Engineer: The target is nicotinate-nucleotide--dimethylbenzimidazole phosphoribosyltransferase from Shewanella piezotolerans: MFNIKPLSSEFEEAIQQKIDTKTKPLGALGDLEGLALQIAKVLGKDNPQINNPKMMVFAADHGIASSGVSIAPSEVTAQMVRNFMAGGAAINVFTRQVGLELEVIDCGVLQPFDSDSGVIDQRLGAGTGPIHKRAAMTLGAVKQGFEMAADRIQLHHQNGCNLIALGEMGIGNTSSAAAIMSVLTGVAASDCVGRGTGIDAATFKRKQMLIEQAVLLHHSELDDPMQVLACIGGFEIVQMTGAILAAAERGMLVVIDGFIASAAALVAVNINSHCRDYMIFSHQSDEKGHYLMLEYMQAKPLLNLGLKLGEGTGAALAFPLIQAAVNFYNQMASFEDAGIEI

The starting minibinder is: SEEIDKYLKRIVEGDGFKKRLEILKELANNENVSEDKRKFYSKIYRIGKEFFDYLKEFLDEGNDDEETKEELYEFGIQFIDLLDENIIKKL

Modelled complex:
């Protein structure tokens, strides 16, 4: 159970006045103004600072991957995690550029990583059950995943971190994310699933059918968001959900990447709606269902670049805009400061 | 397998599955059924209709992928069992 405070509007008028009196026409910085307002409210400071920001990439395997829902075999999950540790992936390039410290968490990849790999061991199992045939995991595993994610967030918070960004890696995880979206929003699975993963028409249709089968199989359990995670979730999706809730409980900002992170955000909101106020939505991905999920959560993404990679890349690319919002709010002169009368 | 092929063809070409979809459609529009149950029946109807349309296209194209056939077979069994045990027997 997470005890998340609703954001106070007590200082909102003062924060807005600070924004409005900067040496610019009213509203001239567009969406950066709303972002600055949110950041100042969440961090609760006259001059908020982003401290020790982290990119947390959650990795796991999915039993449904063996049913042909992806062009890549499950072995690619571990191969990409090793590429993250070697520094060779897009997420490595972008986090170095923008100053996010990257960590990679094994939530349940099929094969464990060596103890000296640098991959953080938060394993819940070796790949989830295939959701179209049985539950992904037990409810106990969901609770354990929340505890592991909360402990990780607590460690970062104690070390001064006040912003996390979420990335993921898991072959087949868009199937779990689409199933979660369909259940929690009521949108038909055919509208939750897109070809943004590079699949052909036959694979796309199979993916739709397997997702519908999963929803049908678990239909009596899916009124409870904890059971949604157990029946149709992923080990990485559980821990992303737990990280969102734990970060919000501690007054931290959470940067949501793309489709899979948004599905975790959707579950988090259904567990405790107050966590929504702590989320920054980085981009609209090229995945079809992502737009609908963002609309459902009333989210206004910072970027729309046609990205469909995942890993946290949209969140990493949006971070400079988040820092720009902080910088203008703290550093831009007011009309009074500049001696300008309007 | 031959058993799977016969089953899948029977779904598309026979009347049994189609009659089940008609029962769901009627229940989804029945004023004497609670709104929550009408929504559930409408959802199950949509799932069943999408399955039928996909299976029909799969068979019409002459597709013979065995893994897909096995999955469609399992789905068909599961769907019909759900309807018969949880909906039709309770009418």
């Amino acid at each position: 159970m997470f005890n998340i405070k609703p954001l106070s509007s007590e200082f909102e008028e003062a924060i807005q006045q600070k924004i409005d009196t900067k040496t610019k026409p009213l509203g001239a910085l567009g969406d950066l103004e709303g972002l600055a307002l949110q950041i100042a409210k969440v961090l609760g400071k006259d001059n908020p600072q982003i401290n020790n920001p982290k990119m947390m990439v959650f990795a796991a395997d999915h039993g449904i991957a063996s049913s042909g829902v992806s062009i890549a075999p499950s072995e690619v999950t571990a191969q990409m995690v090793r590429n993250f540790m070697a520094g060779g992936a897009a997420i490595n390039v972008f986090t170095r550029q923008v100053g996010l410290e990257l960590e990679v968490i094994d939530c349940g990849v099929l094969q464990p990583f060596d103890s000296d790999s640098g991959v953080i061991d938060q394993r819940l199992g070796a790949g989830t059950g295939p959701i179209h045939k049985r539950a992904a995991m037990t409810l106990g595993a969901v609770k354990q995943g929340f505890e592991m994610a909360a402990d990780r967030i607590q460690l970062h918070h104690q070390n001064g971190c006040n912003l996390i960004a979420l990335g993921e890696m898991g072959i087949g995880n868009t199937s779990s994310a689409a199933a979660i979206m369909s259940v929690l929003t009521g949108v038909a699975a055919s509208d939750c699933v897109g070809r943004g993963t590079g699949i052909d028409a036959a694979t796309f249709k199979r993916k739709q059918m397997l997702i519908e089968q999963a929803v049908l199989l678990h239909h009596s359990e899916l009124d409870d968001p904890m059971q949604v995670l157990a029946c149709i979730g992923g080990f990485e999706i559980v821990q992303m959900t737990g990280a969102i809730l734990a970060a919000a409980e501690r007054g931290m900002l959470v940067v949501i990447d793309g489709f899979i992170a948004s599905a975790a955000a959707l579950v988090a909101v259904n567990i405790n709606s107050h966590c929504r106020d702590y989320m920054i939505f980085s981009h609209q991905s090229d995945e079809k269902g992502h737009y609908l999920m963002l609309e459902y959560m009333q989210a206004k993404p910072l970027l729309n670049l046609g990205l469909k990679l995942g890993e946290g890349t949209g969140a990493a690319l949006a971070f400079p805009l988040i820092q720009a919002a902080v910088n203008f709010y703290n550093q831009m002169a007011s009309f009074e400061d500049a001696g300008i009368e309007i | 397998s031959e058993e799977i092929d016969k089953y899948l063809k029977r779904i598309v070409e026979g009347d049994g599955f189609k009659k089940r979809l008609e029962i769901l459609k009627e229940l989804a529009n029945n004023e004497n059924v609670s709104e929550d149950k009408r929504k559930f029946y409408s959802k199950i109807y949509r799932i069943g209709k999408e399955f039928f349309d996909y299976l029909k296209e799969f068979l019409d194209e002459g597709n013979d992928d065995e893994e897909t056939k096995e999955e469609l077979y399992e789905f068909g069994i599961q769907f019909i069992d759900l309807l018969d045990e949880n909906i039709i027997k309770k009418l």

Analyst: All structures and binding effects discussed here are predicted by computation rather than measured.

Engineer: What does E71A do, in the binder's fourth helix?

Analyst: It is predicted to leave the complex about as stable, so the starting design remains the parent. Glu71 forms a salt bridge with target Arg206, whereas alanine only rests against it. The bridge seems dispensable, perhaps because binder Glu67 also pairs with that arginine.

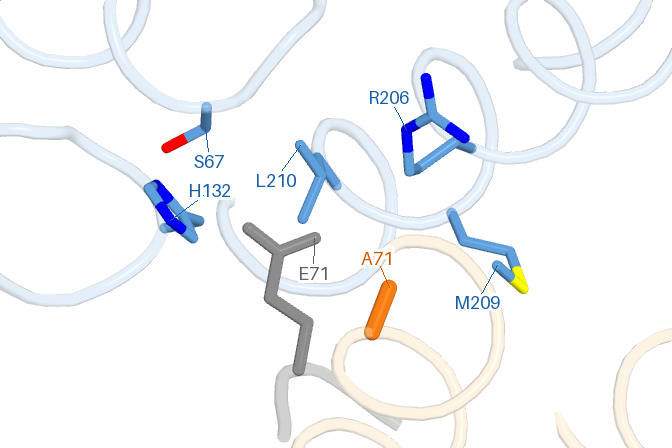
E71A, with the old side chain in gray, the new one in orange, and target residues including Arg206, Met209 and Leu210 in blue. In every panel, a dashed line is a polar contact in that particular model; the text counts only contacts that most of the models share.

Engineer: What about E50P/F75Y?

Analyst: The pair is predicted to destabilize the complex greatly and is dropped. In the parent, Glu50 lies near target Glu212, and Phe75 lies against target Met209 and Gln213. The variant cannot be placed reliably on the target. Proline may disrupt helix 3, or tyrosine's hydroxyl may fit poorly, but their effects cannot be separated.

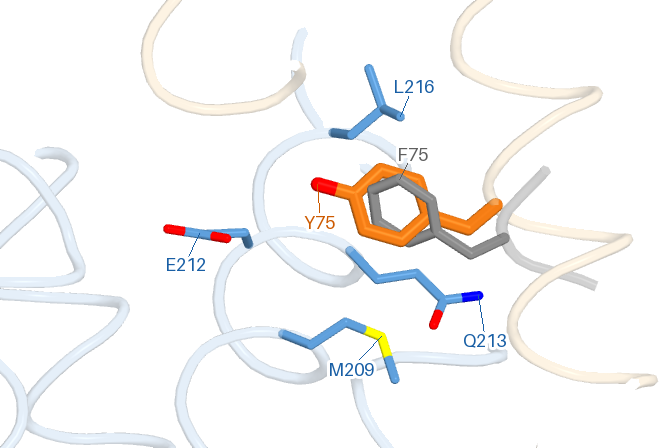
F75Y beside target Met209, Glu212, Gln213 and Leu216.

Engineer: And E71I/L82F, both in helix 4?

Analyst: This variant is predicted to stabilize the complex greatly and becomes the parent. Ile71 trades the salt bridge for packing against target Arg206, Met209 and Leu210. Phe82 meets target Leu216 and His219, as leucine does, but with a broader ring. Better nonpolar coverage at either position could explain the gain.

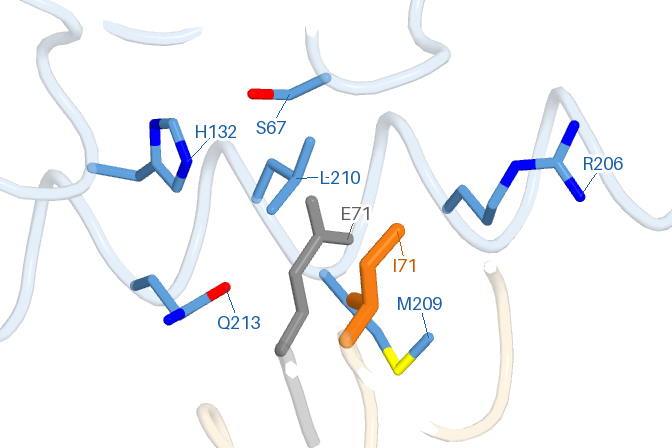
E71I among target Arg206, Met209, Leu210 and Gln213.

Engineer: How does Y54E fare, in helix 3?

Analyst: A large destabilization is predicted, so tyrosine stays. Its ring covers target Lys205 and Met209, while glutamate reaches target Gln208 instead. Binder Glu57 gains a salt bridge to Lys205, which apparently cannot make up for the lost aromatic surface.

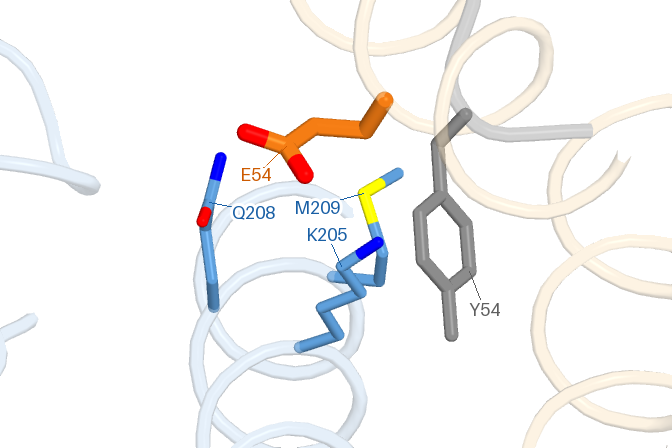
Y54E with target Lys205, Gln208 and Met209.

Engineer: What happens with E50L, one turn away?

Analyst: It is predicted to destabilize the complex sharply, and the parent stands. Although Glu50 sits near the like charge of target Glu212, it hydrogen-bonds to target Gln208. Leucine loses that bond and only grazes the surface, which suggests that the polar contact outweighs any repulsion.

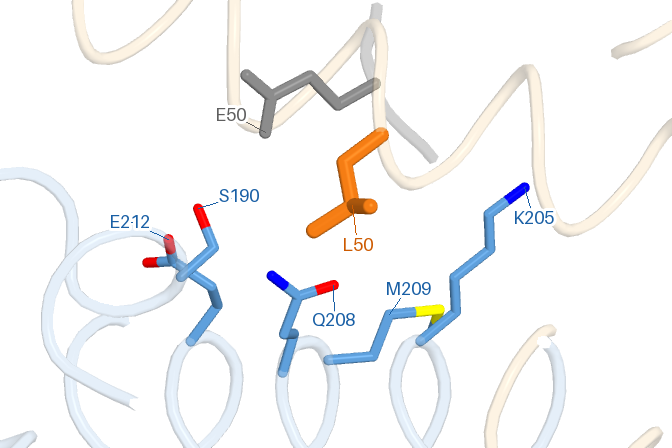
E50L near target Ser190, Gln208 and Glu212.

Engineer: What does I71K do?

Analyst: Predicted stability is about unchanged, so Ile71 is retained. Lysine gives up isoleucine's packing and merely brushes target Met209. Elsewhere some contacts fade, while binder Arg46 gains polar bonds to target Ser190 and Asp191, possibly compensating. Taken with the alanine result, this suggests that position 71 is tolerant.

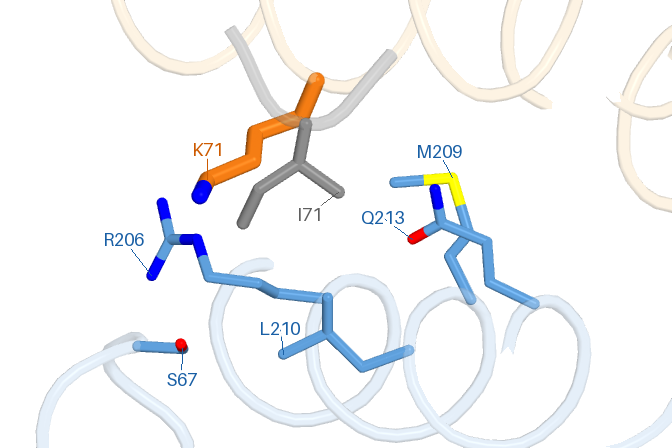
I71K alongside target Arg206, Met209 and Leu210.

Engineer: And Q78F, further along helix 4?

Analyst: That change is predicted to stabilize the complex greatly, giving a new parent. Gln78 hydrogen-bonds to the backbone of target Gln213 and touches both that residue and Leu217. Phenylalanine forfeits the bond, keeps both neighbors and adds target Leu216. This leucine patch seems to suit a nonpolar ring better than an amide.

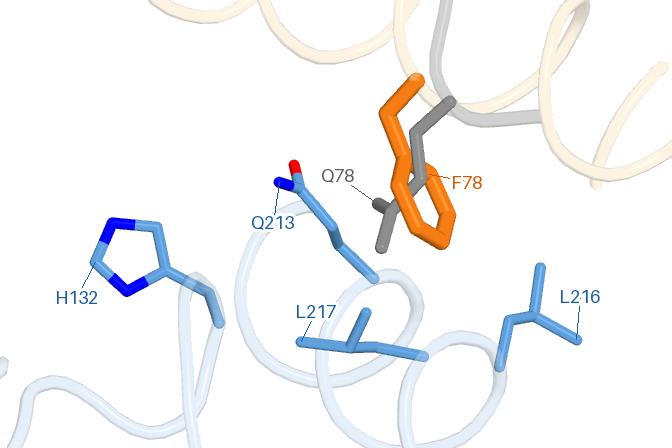
Q78F facing target Gln213, Leu216 and Leu217.

Engineer: What comes of E67Y/F82L?

Analyst: Together they are predicted to destabilize the complex, so neither is kept. Tyr67, early in helix 4, touches target Gly68 and Arg206 but lacks glutamate's salt bridge to the arginine. Leu82 holds on to target Leu216 and loses His219. Either loss could be responsible.

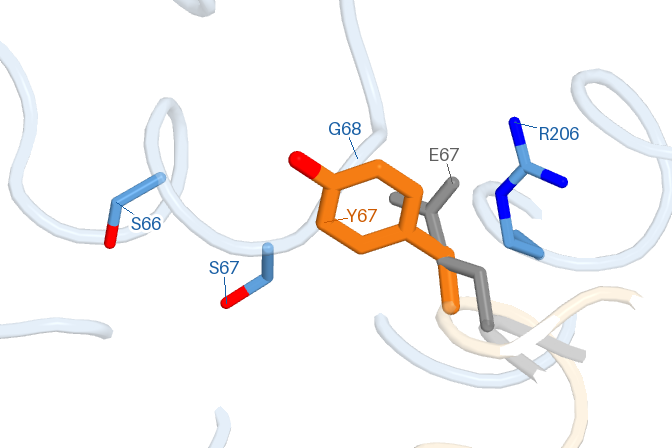
E67Y next to target Ser67, Gly68 and Arg206.

Engineer: How about K43M/L72M, in helices 3 and 4?

Analyst: The pair is predicted to stabilize the complex and is carried forward. Position 43 exchanges a faint contact with target Val215 for an equally faint one with Leu216. Met72 lies against target Met209, as leucine does, and binder Phe51 regains contact there. A closer fit around Met209 may help, but these contacts do not clearly explain the gain or single out either change.

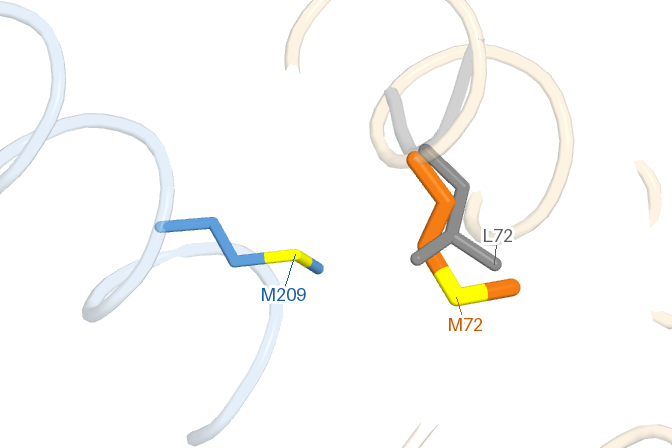
L72M with target Met209.

Engineer: What does Y54Q/I71M do to that parent?

Analyst: Destabilization is predicted, and the variant is set aside. Gln54 hydrogen-bonds to target Gln208 but loses tyrosine's contact with Lys205. Met71 keeps the same target neighbors as isoleucine. The missing ring is the likelier cause given Y54E, though this variant does not isolate it.

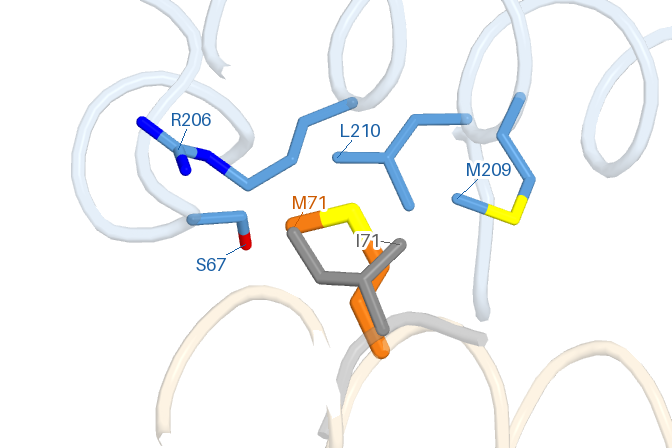
I71M beside target Arg206, Met209 and Leu210.

Engineer: And I47K, in helix 3?

Analyst: It is predicted to destabilize the complex, so isoleucine remains. Ile47 nestles against target Glu212 and Leu216. Lysine keeps only Leu216 and forms no salt bridge with the glutamate, while binder Arg46 loses touch with target Ala188. Nonpolar fit appears more useful here than an opposite charge.

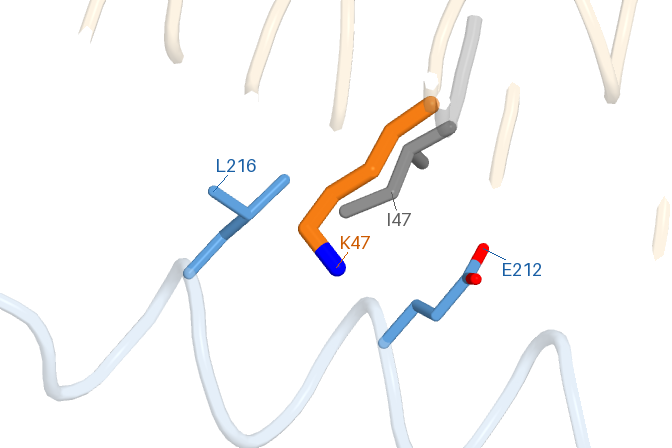
I47K with target Glu212 and Leu216.

Engineer: How does I44W/E67Y compare?

Analyst: The complex is predicted to be destabilized, leaving the parent in place. Trp44 in helix 3 presses on target Leu216, which isoleucine hardly reaches. Tyr67 hydrogen-bonds to the backbone of target Ser67 and Gly68 but gives up the Arg206 salt bridge. Meanwhile, binder Phe82 shifts from target Leu216 and His219 to Leu217. Crowding by tryptophan, the lost charge pair, or both may outweigh the new contacts.

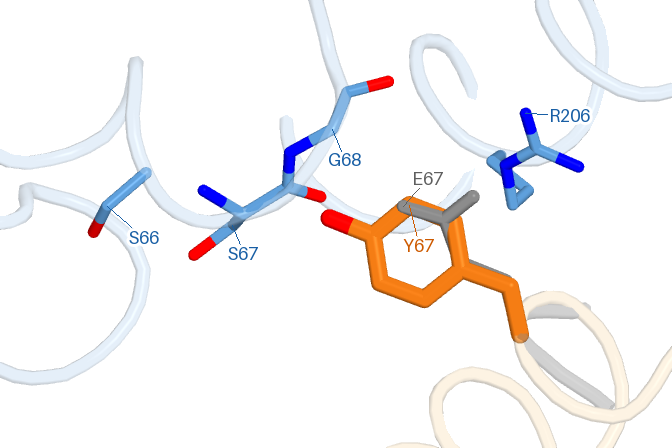
E67Y near target Ser66, Ser67, Gly68 and Arg206.

Engineer: What about D65W/F82M?

Analyst: This variant is predicted to destabilize the complex and is not adopted. Asp65, in a binder loop, forms a salt bridge with target Arg206, whereas tryptophan leans on target Ala202. Met82 reaches target Leu216 but not His219. As with E67Y/F82L, an acid and a ring disappear together, so the cause is ambiguous.

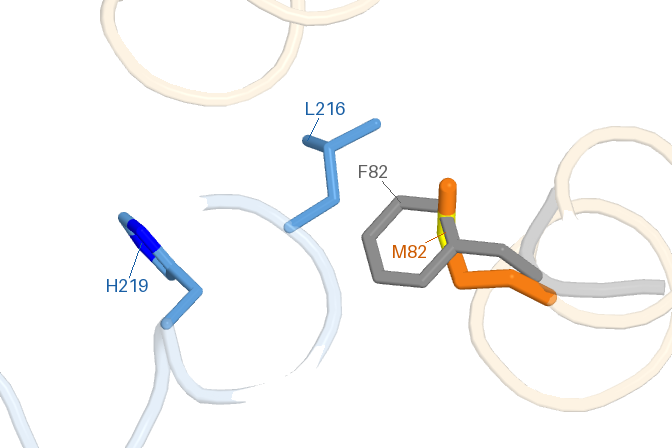
F82M alongside target Leu216 and His219.

Engineer: What is the effect of F78Q/F82D?

Analyst: It is predicted to destabilize the complex severely, so both phenylalanines stay. Gln78 hydrogen-bonds to target Gln213, and Asp82 to target His219, but these positions no longer cover target Leu216 and Leu217. Polar bonds seem a poor substitute for burying those leucines, consistent with Q78F, although the share due to Asp82 is unknown.

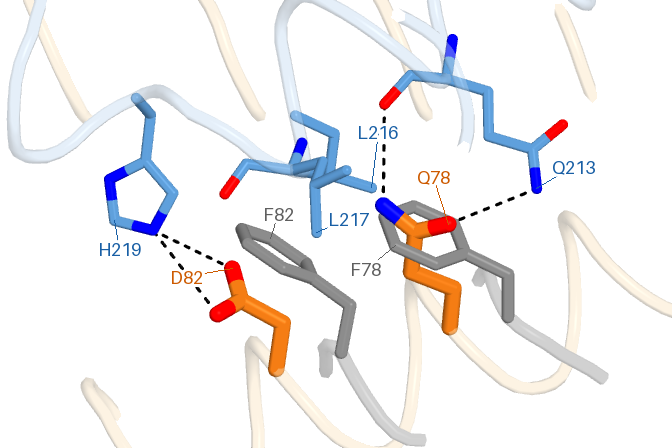
F78Q/F82D facing target Gln213, Leu216, Leu217 and His219.

Engineer: And F79I, in the same helix?

Analyst: No appreciable change in stability is predicted, and the parent keeps Phe79. Its ring touches target Leu216, while isoleucine makes no lasting contact with the target. That loss may matter little because binder Ile47, Phe78 and Phe82 also surround the leucine.

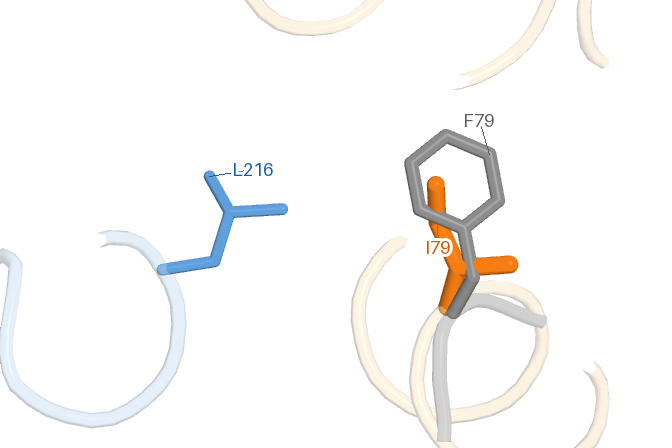
F79I with target Leu216.

Engineer: Which design ranks best overall?

Analyst: The one carrying K43M/E71I/L72M/Q78F/L82F, which is predicted to stabilize the complex greatly relative to the start: SEEIDKYLKRIVEGDGFKKRLEILKELANNENVSEDKRKFYSMIYRIGKEFFDYLKEFLDEGNDDEETKEIMYEFGIFFIDFLDENIIKKL

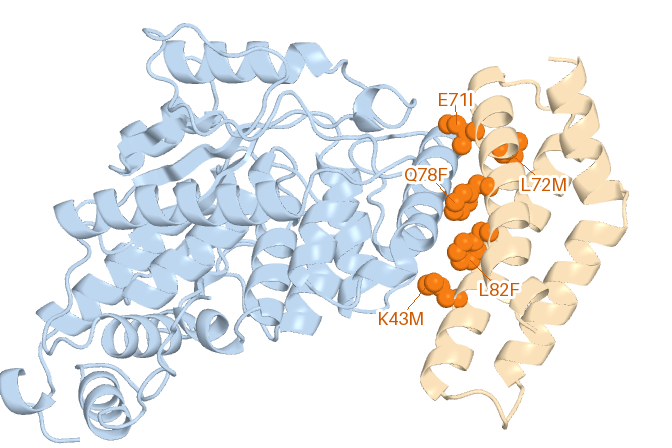
The whole final complex, with the target in pale blue, the binder in pale orange and the side chains that differ from the start as orange spheres.

Engineer: So what does this target want from a binder?

Analyst: The predictions favor nonpolar coverage along the target helix from Lys205 to His219. The clearest case is binder Phe78 over target Leu216 and Leu217. Phe82 against Leu216 and His219 also looks favorable, though it never changes alone. On binder helix 3, the preferred side chains are nonpolar Ile47, aromatic Tyr54 against target Lys205, and polar Glu50 bonding to target Gln208. Binder Met43 and Met72 are favored as a pair.

Acids at binder positions 65 and 67, facing target Arg206, appear worth keeping, with support only from paired changes. Positions 71 and 79 look more forgiving. The predictions argue against replacing the rings at 54, 78 and 82 with polar groups, putting lysine at 47, or swapping Glu50 for leucine merely because a like charge is nearby.